The surface this binder covers joins a helix near the target's N-terminus, rich in nonpolar side chains and arginines, to a loop near its C-terminus and a few neighbouring residues. The target is a type III secretion system protein from Erwinia, possibly just one domain of it, and the binder is a nanobody. All structures here are computer models, and every effect on binding is a prediction drawn from them rather than a measurement.

Target: MIRVDSQRAFLAAWLRGEACSWCDPVGHELRFYTQSGPTLQLLPAPFSSFRLREALMRRFLAPGRYEGCYLSATPEGAPLLMLQLTGSEVPQDAIGTLYSLADMA

Starting nanobody: QVQLQESGGGLVQAGGSLRLSCAASGNPSLIRYVGWYRQAPGKEREFVAAIASGDITEYADSVKGRFTISRDNAKNTVYLQMNSLKPEDTAVYYCASRFGEYWGQGTQVTVSS

Here is the predicted structure of the unmutated complex.
Amino acid sequence: MIRVDSQRAFLAAWLRGEACSWCDPVGHELRFYTQSGPTLQLLPAPFSSFRLREALMRRFLAPGRYEGCYLSATPEGAPLLMLQLTGSEVPQDAIGTLYSLADMA
Amino acid sequence: QVQLQESGGGLVQAGGSLRLSCAASGNPSLIRYVGWYRQAPGKEREFVAAIASGDITEYADSVKGRFTISRDNAKNTVYLQMNSLKPEDTAVYYCASRFGEYWGQGTQVTVSS
């Protein structure tokens, strides 16, 4: 998985179908990979305002908006927000969906 | 059954042009994202160009300024316009959708010096 230093480079790697990660200026990490189906992943920064229970409630209350999203955790217990990609998404909108679910937009 | 079909390959002199087509049958969402890849004999397959929803495009550095990807939703088809062709562009060209879940059969492009 290549680490890139800009959102533009992240989108370029995504469009090439290359597994990649980008850490935004606040410290949140986006990842794209295809190994088990194309997936966009958001890892909230340590010590961020992320609240797991509130993210789960947002998904529950807006199931159409967050279709394909689910929450998981790292082996260390840090939260992960996941979006299964269909290939029909505008890439920036898919990113916005995960940030919105995490309340980080 | 959902399929991708490439066409438009052939033999062309260096400096010439070709337009490749990638037509999707069945599911029109397949052309929401299309990537073009190529493979020359004895080499690994490499990325050429992609178009995603919102008409966002990406090109390999080796083809920037010479190749243009476009989409015609009415014909359910993605095009790769290849100008200023070089012998190093010689390869089988494949289109793929859904990040490699669907692949076409490939079309041969041969550029003679």
């Amino acid at each position: 998985m290549i680490r890139v230093d800009s959102q533009r480079a992240f989108l370029a790697a995504w469009l090439r179908g290359e597994a990649c990660s980008w850490c935004d200026p606040v410290g949140h990490e986006l990842r794209f990979y295809t190994q088990s189906g194309p997936t966009l992943q958001l890892l909230p920064a340590p010590f961020s305002s992320f609240r797991l229970r509130e993210a789960l409630m947002r998904r529950f209350l807006a199931p159409g908006r967050y279709e394909g999203c689910y929450l998981s955790a790292t082996p260390e217990g840090a939260p992960l927000l996941m979006l299964q990609l269909t290939g029909s998404e505008v890439p920036q909108d898919a990113i916005g969906t995960l940030y919105s679910l995490a309340d980080m937009a | 059954q959902v399929q991708l079909q490439e066409s438009g390959g052939g033999l062309v002199q260096a400096g010439g042009s070709l337009r490749l087509s990638c037509a999707a049958s069945g599911n029109p969402s397949l052309i929401r994202y299309v990537g073009w890849y190529r493979q020359a004999p004895g080499k690994e397959r490499e990325f050429v160009a992609a178009i995603a929803s919102g008409d966002i495009t990406e090109y390999a550095d080796s083809v920037k300024g010479r190749f243009t990807i476009s989409r015609d939703n009415a014909k359910n088809t993605v095009y790769l316009q290849m100008n200023s062709l070089k012998p190093e562009d010689t390869a089988v060209y494949y289109c793929a959708s859904r990040f490699g879940e669907y692949w076409g059969q490939g079309t041969q492009v041969t550029v003679s010096s």

Numbering runs sequentially along each chain, without an antibody scheme. Substitutions are always in the binder, and each design is compared with the reference, the best design so far, beginning with the starting nanobody.

What does F99→W do in CDR3? It is predicted to strengthen binding greatly, and becomes the reference. Phenylalanine rests against the target's W14, F32, T34 and P38. Tryptophan keeps these, reaches G17, L85 and G87, and hydrogen-bonds to the W14 backbone, while the binder's Y33 also gains contact with G87. The larger ring system probably fills the site better, and its NH supplies a donor that phenylalanine lacks.

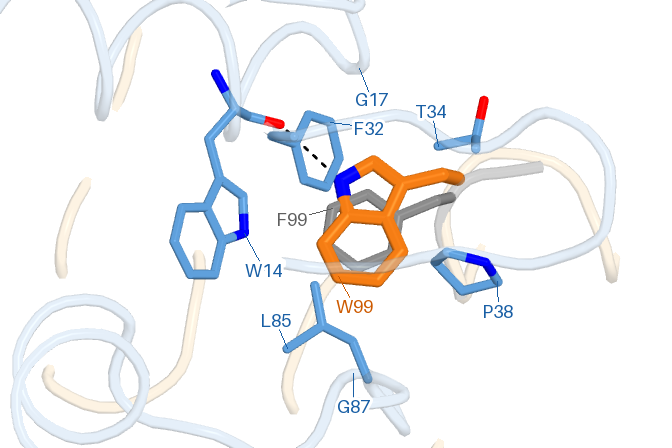
F99→W among target W14, F32, T34 and P38, with the old side chain gray, the new one orange and target residues blue. The close-ups each come from a single predicted structure, whose polar contacts are dashed; the text follows the consensus of the predictions, so the two can differ.

How does E58→M fare in CDR2? It ranks far lower in the prediction. Glutamate lies against the target's A12, L15 and R16 and forms a salt bridge with that arginine. With methionine, the binder has no reliable placement. A neutral side chain cannot pair with R16, which suggests that the charge matters.

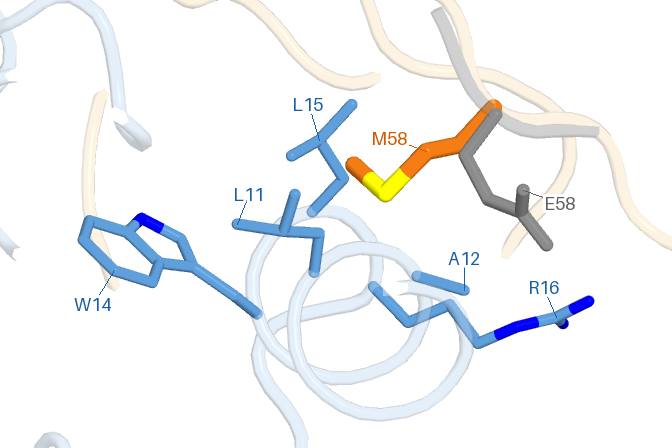
E58→M laid onto the earlier design's pose, near target A12, L15 and R16.

What follows from Y33→W in CDR1? The modelled interaction gets weaker. Tryptophan retains tyrosine's contact and backbone hydrogen bond with the target's L15 but loses G87. Although the binder's E101 picks up target P38, its A50 and I56 lose L15, and its W99 loses T34. The extra bulk seems to disturb the neighbours' fit.

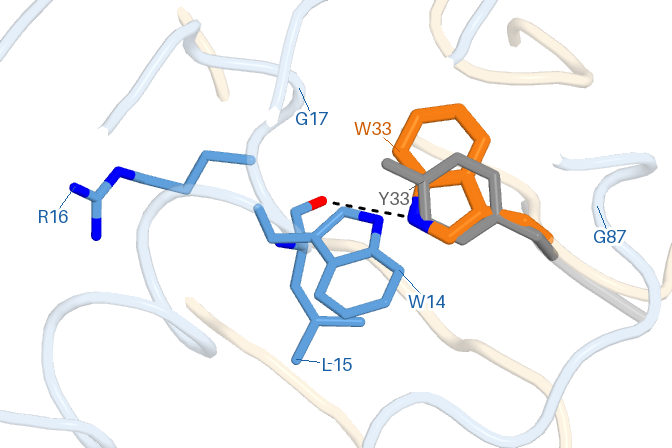
Y33→W beside target L15 and G87.

And S53→G, in CDR2? This design comes out ahead in the prediction and is the new reference. Serine hydrogen-bonds to the backbone of the target's S88 and touches V90; glycine instead makes a backbone-to-backbone hydrogen bond with E89. Shedding the side chain may let the two loops settle together more comfortably.

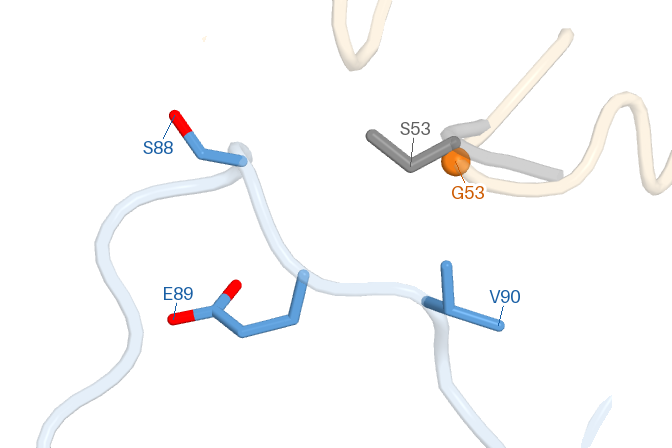
S53→G beside target S88, E89 and V90.

Where does G53→L land? It is predicted to weaken binding. Leucine leans on the target's E89 and V90, but the backbone bond to E89 goes. The binder's A52 also loses target L15, and its Y59 loses a backbone hydrogen bond to R16. A large side chain here may displace the rest of CDR2.

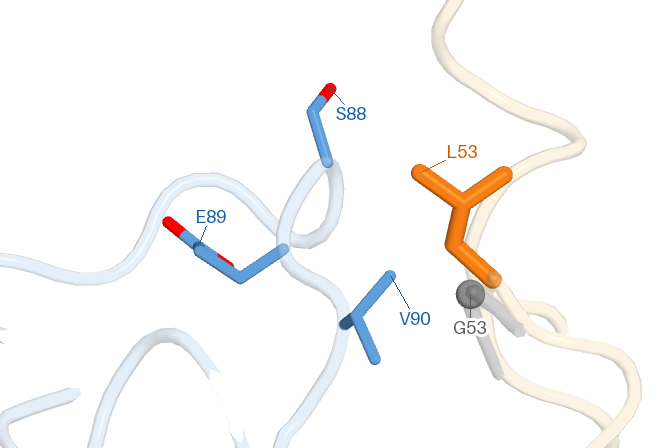
G53→L beside target E89 and V90.

What about G53→P at the same spot? It falls far behind in the prediction. Proline touches the target's S88, E89 and V90 without keeping the bond to E89. Its ring removes the backbone NH and restricts the loop's shape, either of which could outweigh the added contact.

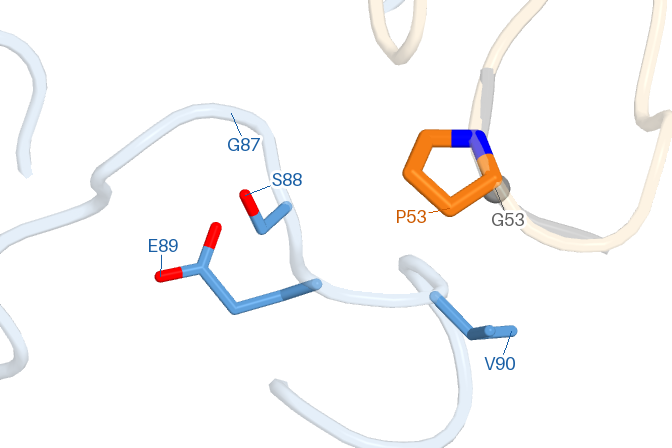
G53→P beside target S88, E89 and V90.

What happens next door, with G54→E? The modelled interaction gets much weaker. This CDR2 glycine only grazes the target's V90, and with glutamate the model finds no convincing complex. So faint a contact does not explain the loss. The turn may need glycine's flexibility, or a charge may be unwelcome beside valine.

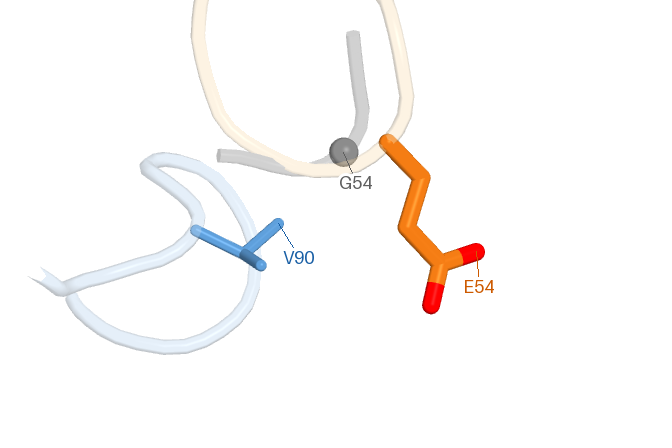
G54→E near target V90.

How does W99→R compare? It is predicted to weaken binding severely. Tryptophan's backbone bond to the target's W14 and its broad contact with F32, P38, L85 and their neighbours give way to an uncertain pose. Arginine can donate hydrogen bonds too, but its flexible, charged side chain probably suits this largely nonpolar site poorly.

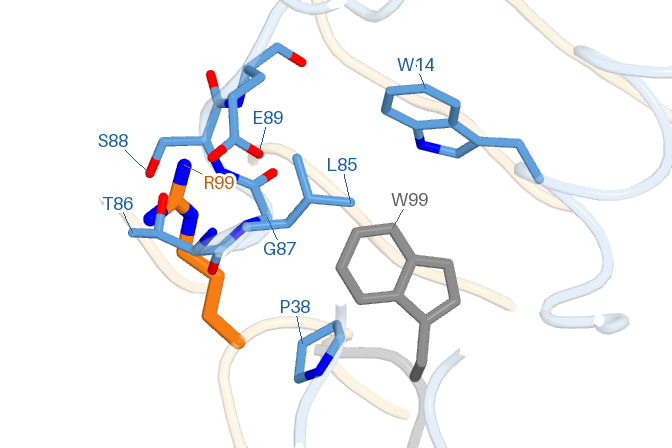
W99→R laid onto the earlier design's pose, near target W14, P38 and L85.

What comes of S29→H in CDR1? The prediction is essentially unchanged, and the reference stays. Serine and histidine alike just brush the target's S88. The position appears to lie at the rim, where a larger side chain has room but little to gain.

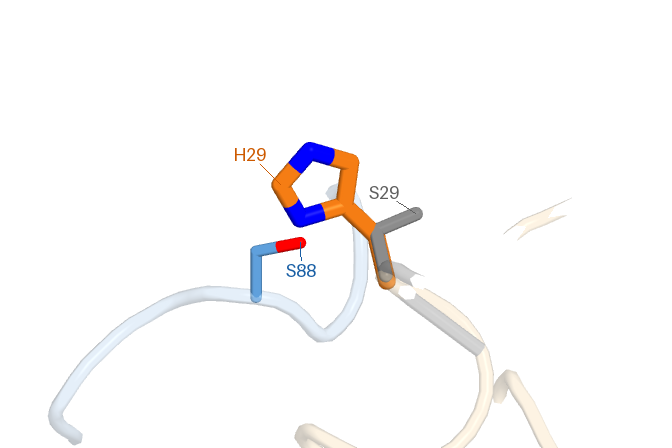
S29→H near target S88.

What is the effect of A52→G in CDR2? The design ranks lower in the prediction. Alanine sits against the target's L15 and P91, whereas glycine scarcely reaches L15, and the bond from the binder's G53 to target E89 disappears. A single methyl group seems to fill a useful gap between two nonpolar residues.

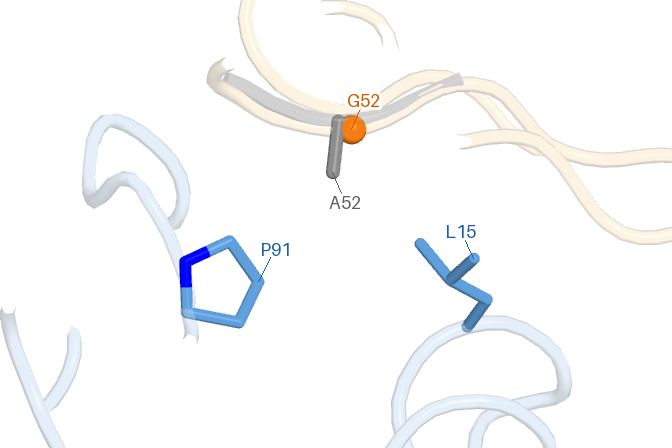
A52→G near target L15 and P91.

How about A50→P, also in CDR2? The modelled interaction becomes far weaker. Alanine rests on the target's L15, while the proline design cannot be placed with confidence. This position normally belongs to a nanobody β-strand, so proline may distort the backbone that presents CDR2 to the target.

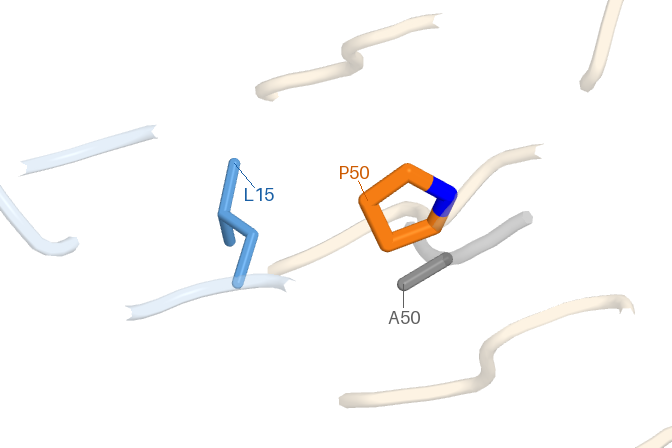
A50→P beside target L15.

What does I56→T bring to this loop? It comes out far behind in the prediction. Isoleucine covers the target's L15 and P91; threonine makes only a glancing contact with L15. The binder's E58 also stops packing against target R16, and its Y59 loses the backbone bond to that residue. Smaller and more polar, threonine probably gives up a hydrophobic contact that steadies this whole stretch.

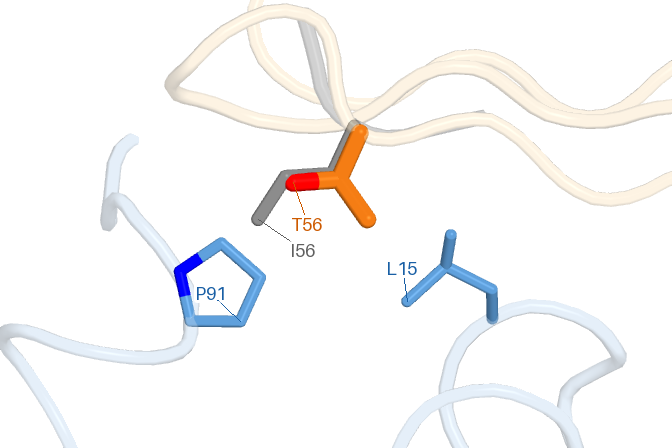
I56→T near target L15 and P91.

Where does R32→L in CDR1 leave things? Predicted binding is about level, so the substitution is not kept. Arginine touches the target's S88 and hydrogen-bonds to its backbone, while leucine keeps only the touch. The bond between binder G53 and target E89 also goes, suggesting that neither hydrogen bond is indispensable.

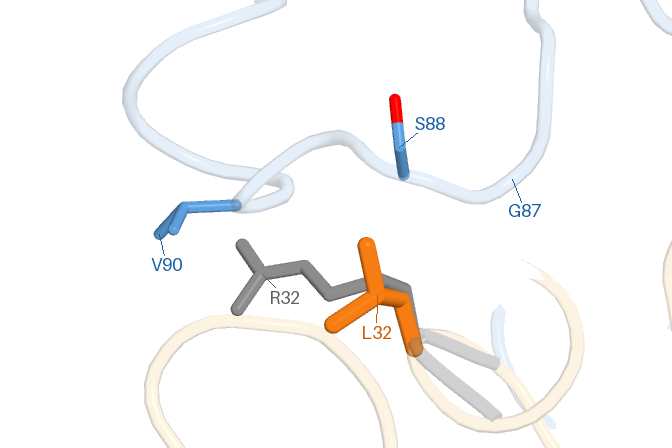
R32→L beside target S88.

What do we get from A52→F? It is predicted to weaken binding sharply. Alanine's fit against the target's L15 and P91 is replaced by no dependable pose at all. Taken with the glycine result, this suggests a space that rewards a methyl group but cannot hold an aromatic ring.

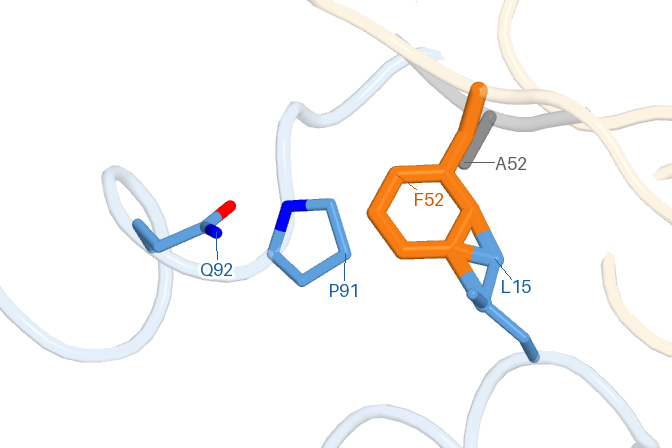
A52→F near target L15, P91 and Q92.

How does R98→I play out in CDR3? It ranks much lower in the prediction. In the reference, arginine hardly meets the target's T86. Isoleucine instead skims W14, L15 and G17, and the binder's I56 loses target P91. These small changes do not account for so large a drop, though arginine might help shape the loop carrying W99.

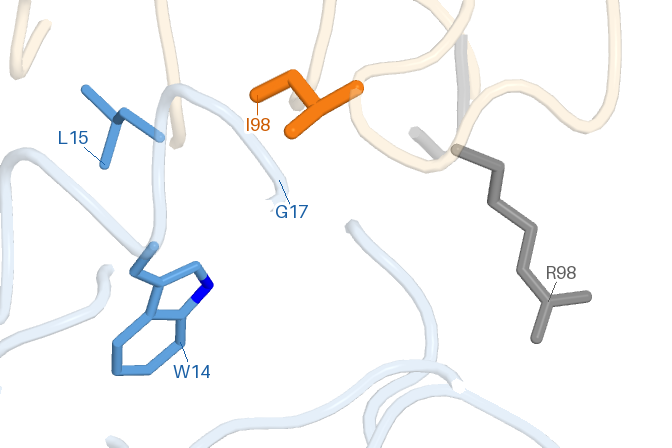
R98→I near target W14, L15 and G17, with the old binder laid onto the new pose.

What does G53→A change? The prediction stays about even, and glycine is retained. Alanine trades the backbone bond to the target's E89 for contact with V90. Given the serine, leucine and proline results, the position seems to favor a very small residue more than any particular bond.

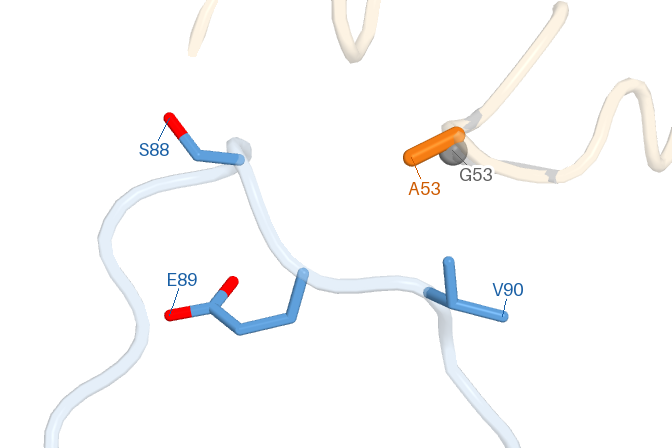
G53→A beside target S88, E89 and V90.

What happens with W99→F in the present reference? The modelled interaction gets weaker. Phenylalanine touches the target's F32, T34, P38, L85, T86 and G87 but loses G17 and both the contact and the hydrogen bond with W14. The binder's Y33 gains a bond to the W14 backbone, while its G53 loses the one to E89. Tryptophan's advantage plausibly lies in its reach and its NH.

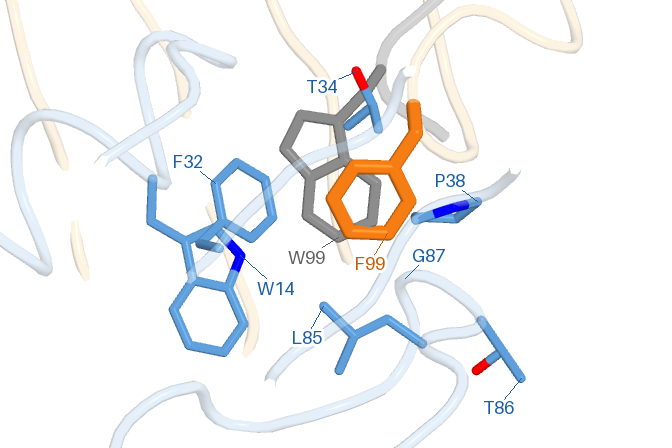
W99→F among target W14, F32, P38 and L85.

How does Y33→L turn out? It is predicted to strengthen binding and becomes the reference. Leucine keeps tyrosine's contact with the target's G87 but gives up L15, including the backbone hydrogen bond. The binder's I56 gains target Q92, and its G53 loses the bond to E89. The contacts alone do not explain the gain, but since tryptophan ranks lower here, less bulk may allow a better fit.

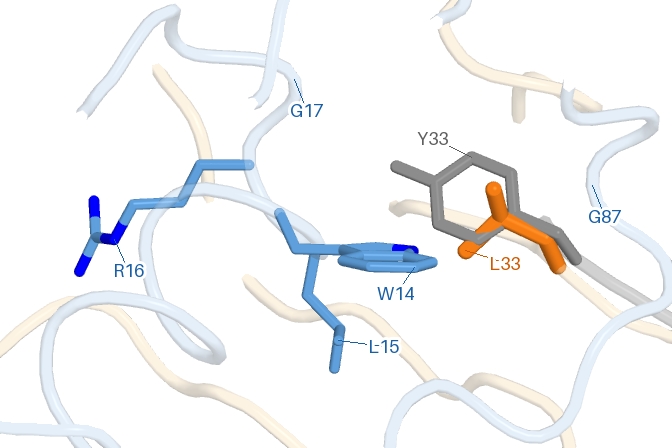
Y33→L near target L15 and G87.

The best design overall carries Y33→L + S53→G + F99→W and comes out far ahead of the start in the prediction, with a confidently modelled interface.

Final nanobody: QVQLQESGGGLVQAGGSLRLSCAASGNPSLIRLVGWYRQAPGKEREFVAAIAGGDITEYADSVKGRFTISRDNAKNTVYLQMNSLKPEDTAVYYCASRWGEYWGQGTQVTVSS

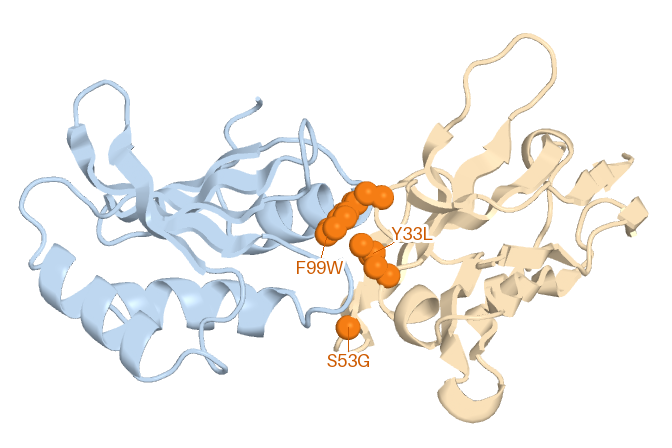
The final complex, with the target pale blue, the binder pale orange and side chains that differ from the start as orange spheres.

So what does this target want from a binder? The predictions favor tryptophan at binder position 99, spread across the target's W14, F32, P38 and L85 and bonded to the W14 backbone. They favor glutamate at 58 to pair with the target's R16, beside the binder's F47 and Y59. Around the target's L15 and P91 they favor closely fitted nonpolar side chains, with alanine at 50 and 52 and isoleucine at 56. Facing the target's loop from G87 to V90, modest size does best: leucine rather than an aromatic at 33, and glycine or alanine at 53.

The predictions also support keeping the binder's G54 and R98, for reasons that remain unclear, while positions 29 and 32 tolerate the substitutions tried. Its K64 lies near the target's like-charged R8, a possible repulsion that no design tests. What the models disfavor is proline at 50 or 53, bulk at 33, 52 or 53, a smaller polar residue at 56, loss of the charge at 58, and arginine in the nonpolar site that W99 fills.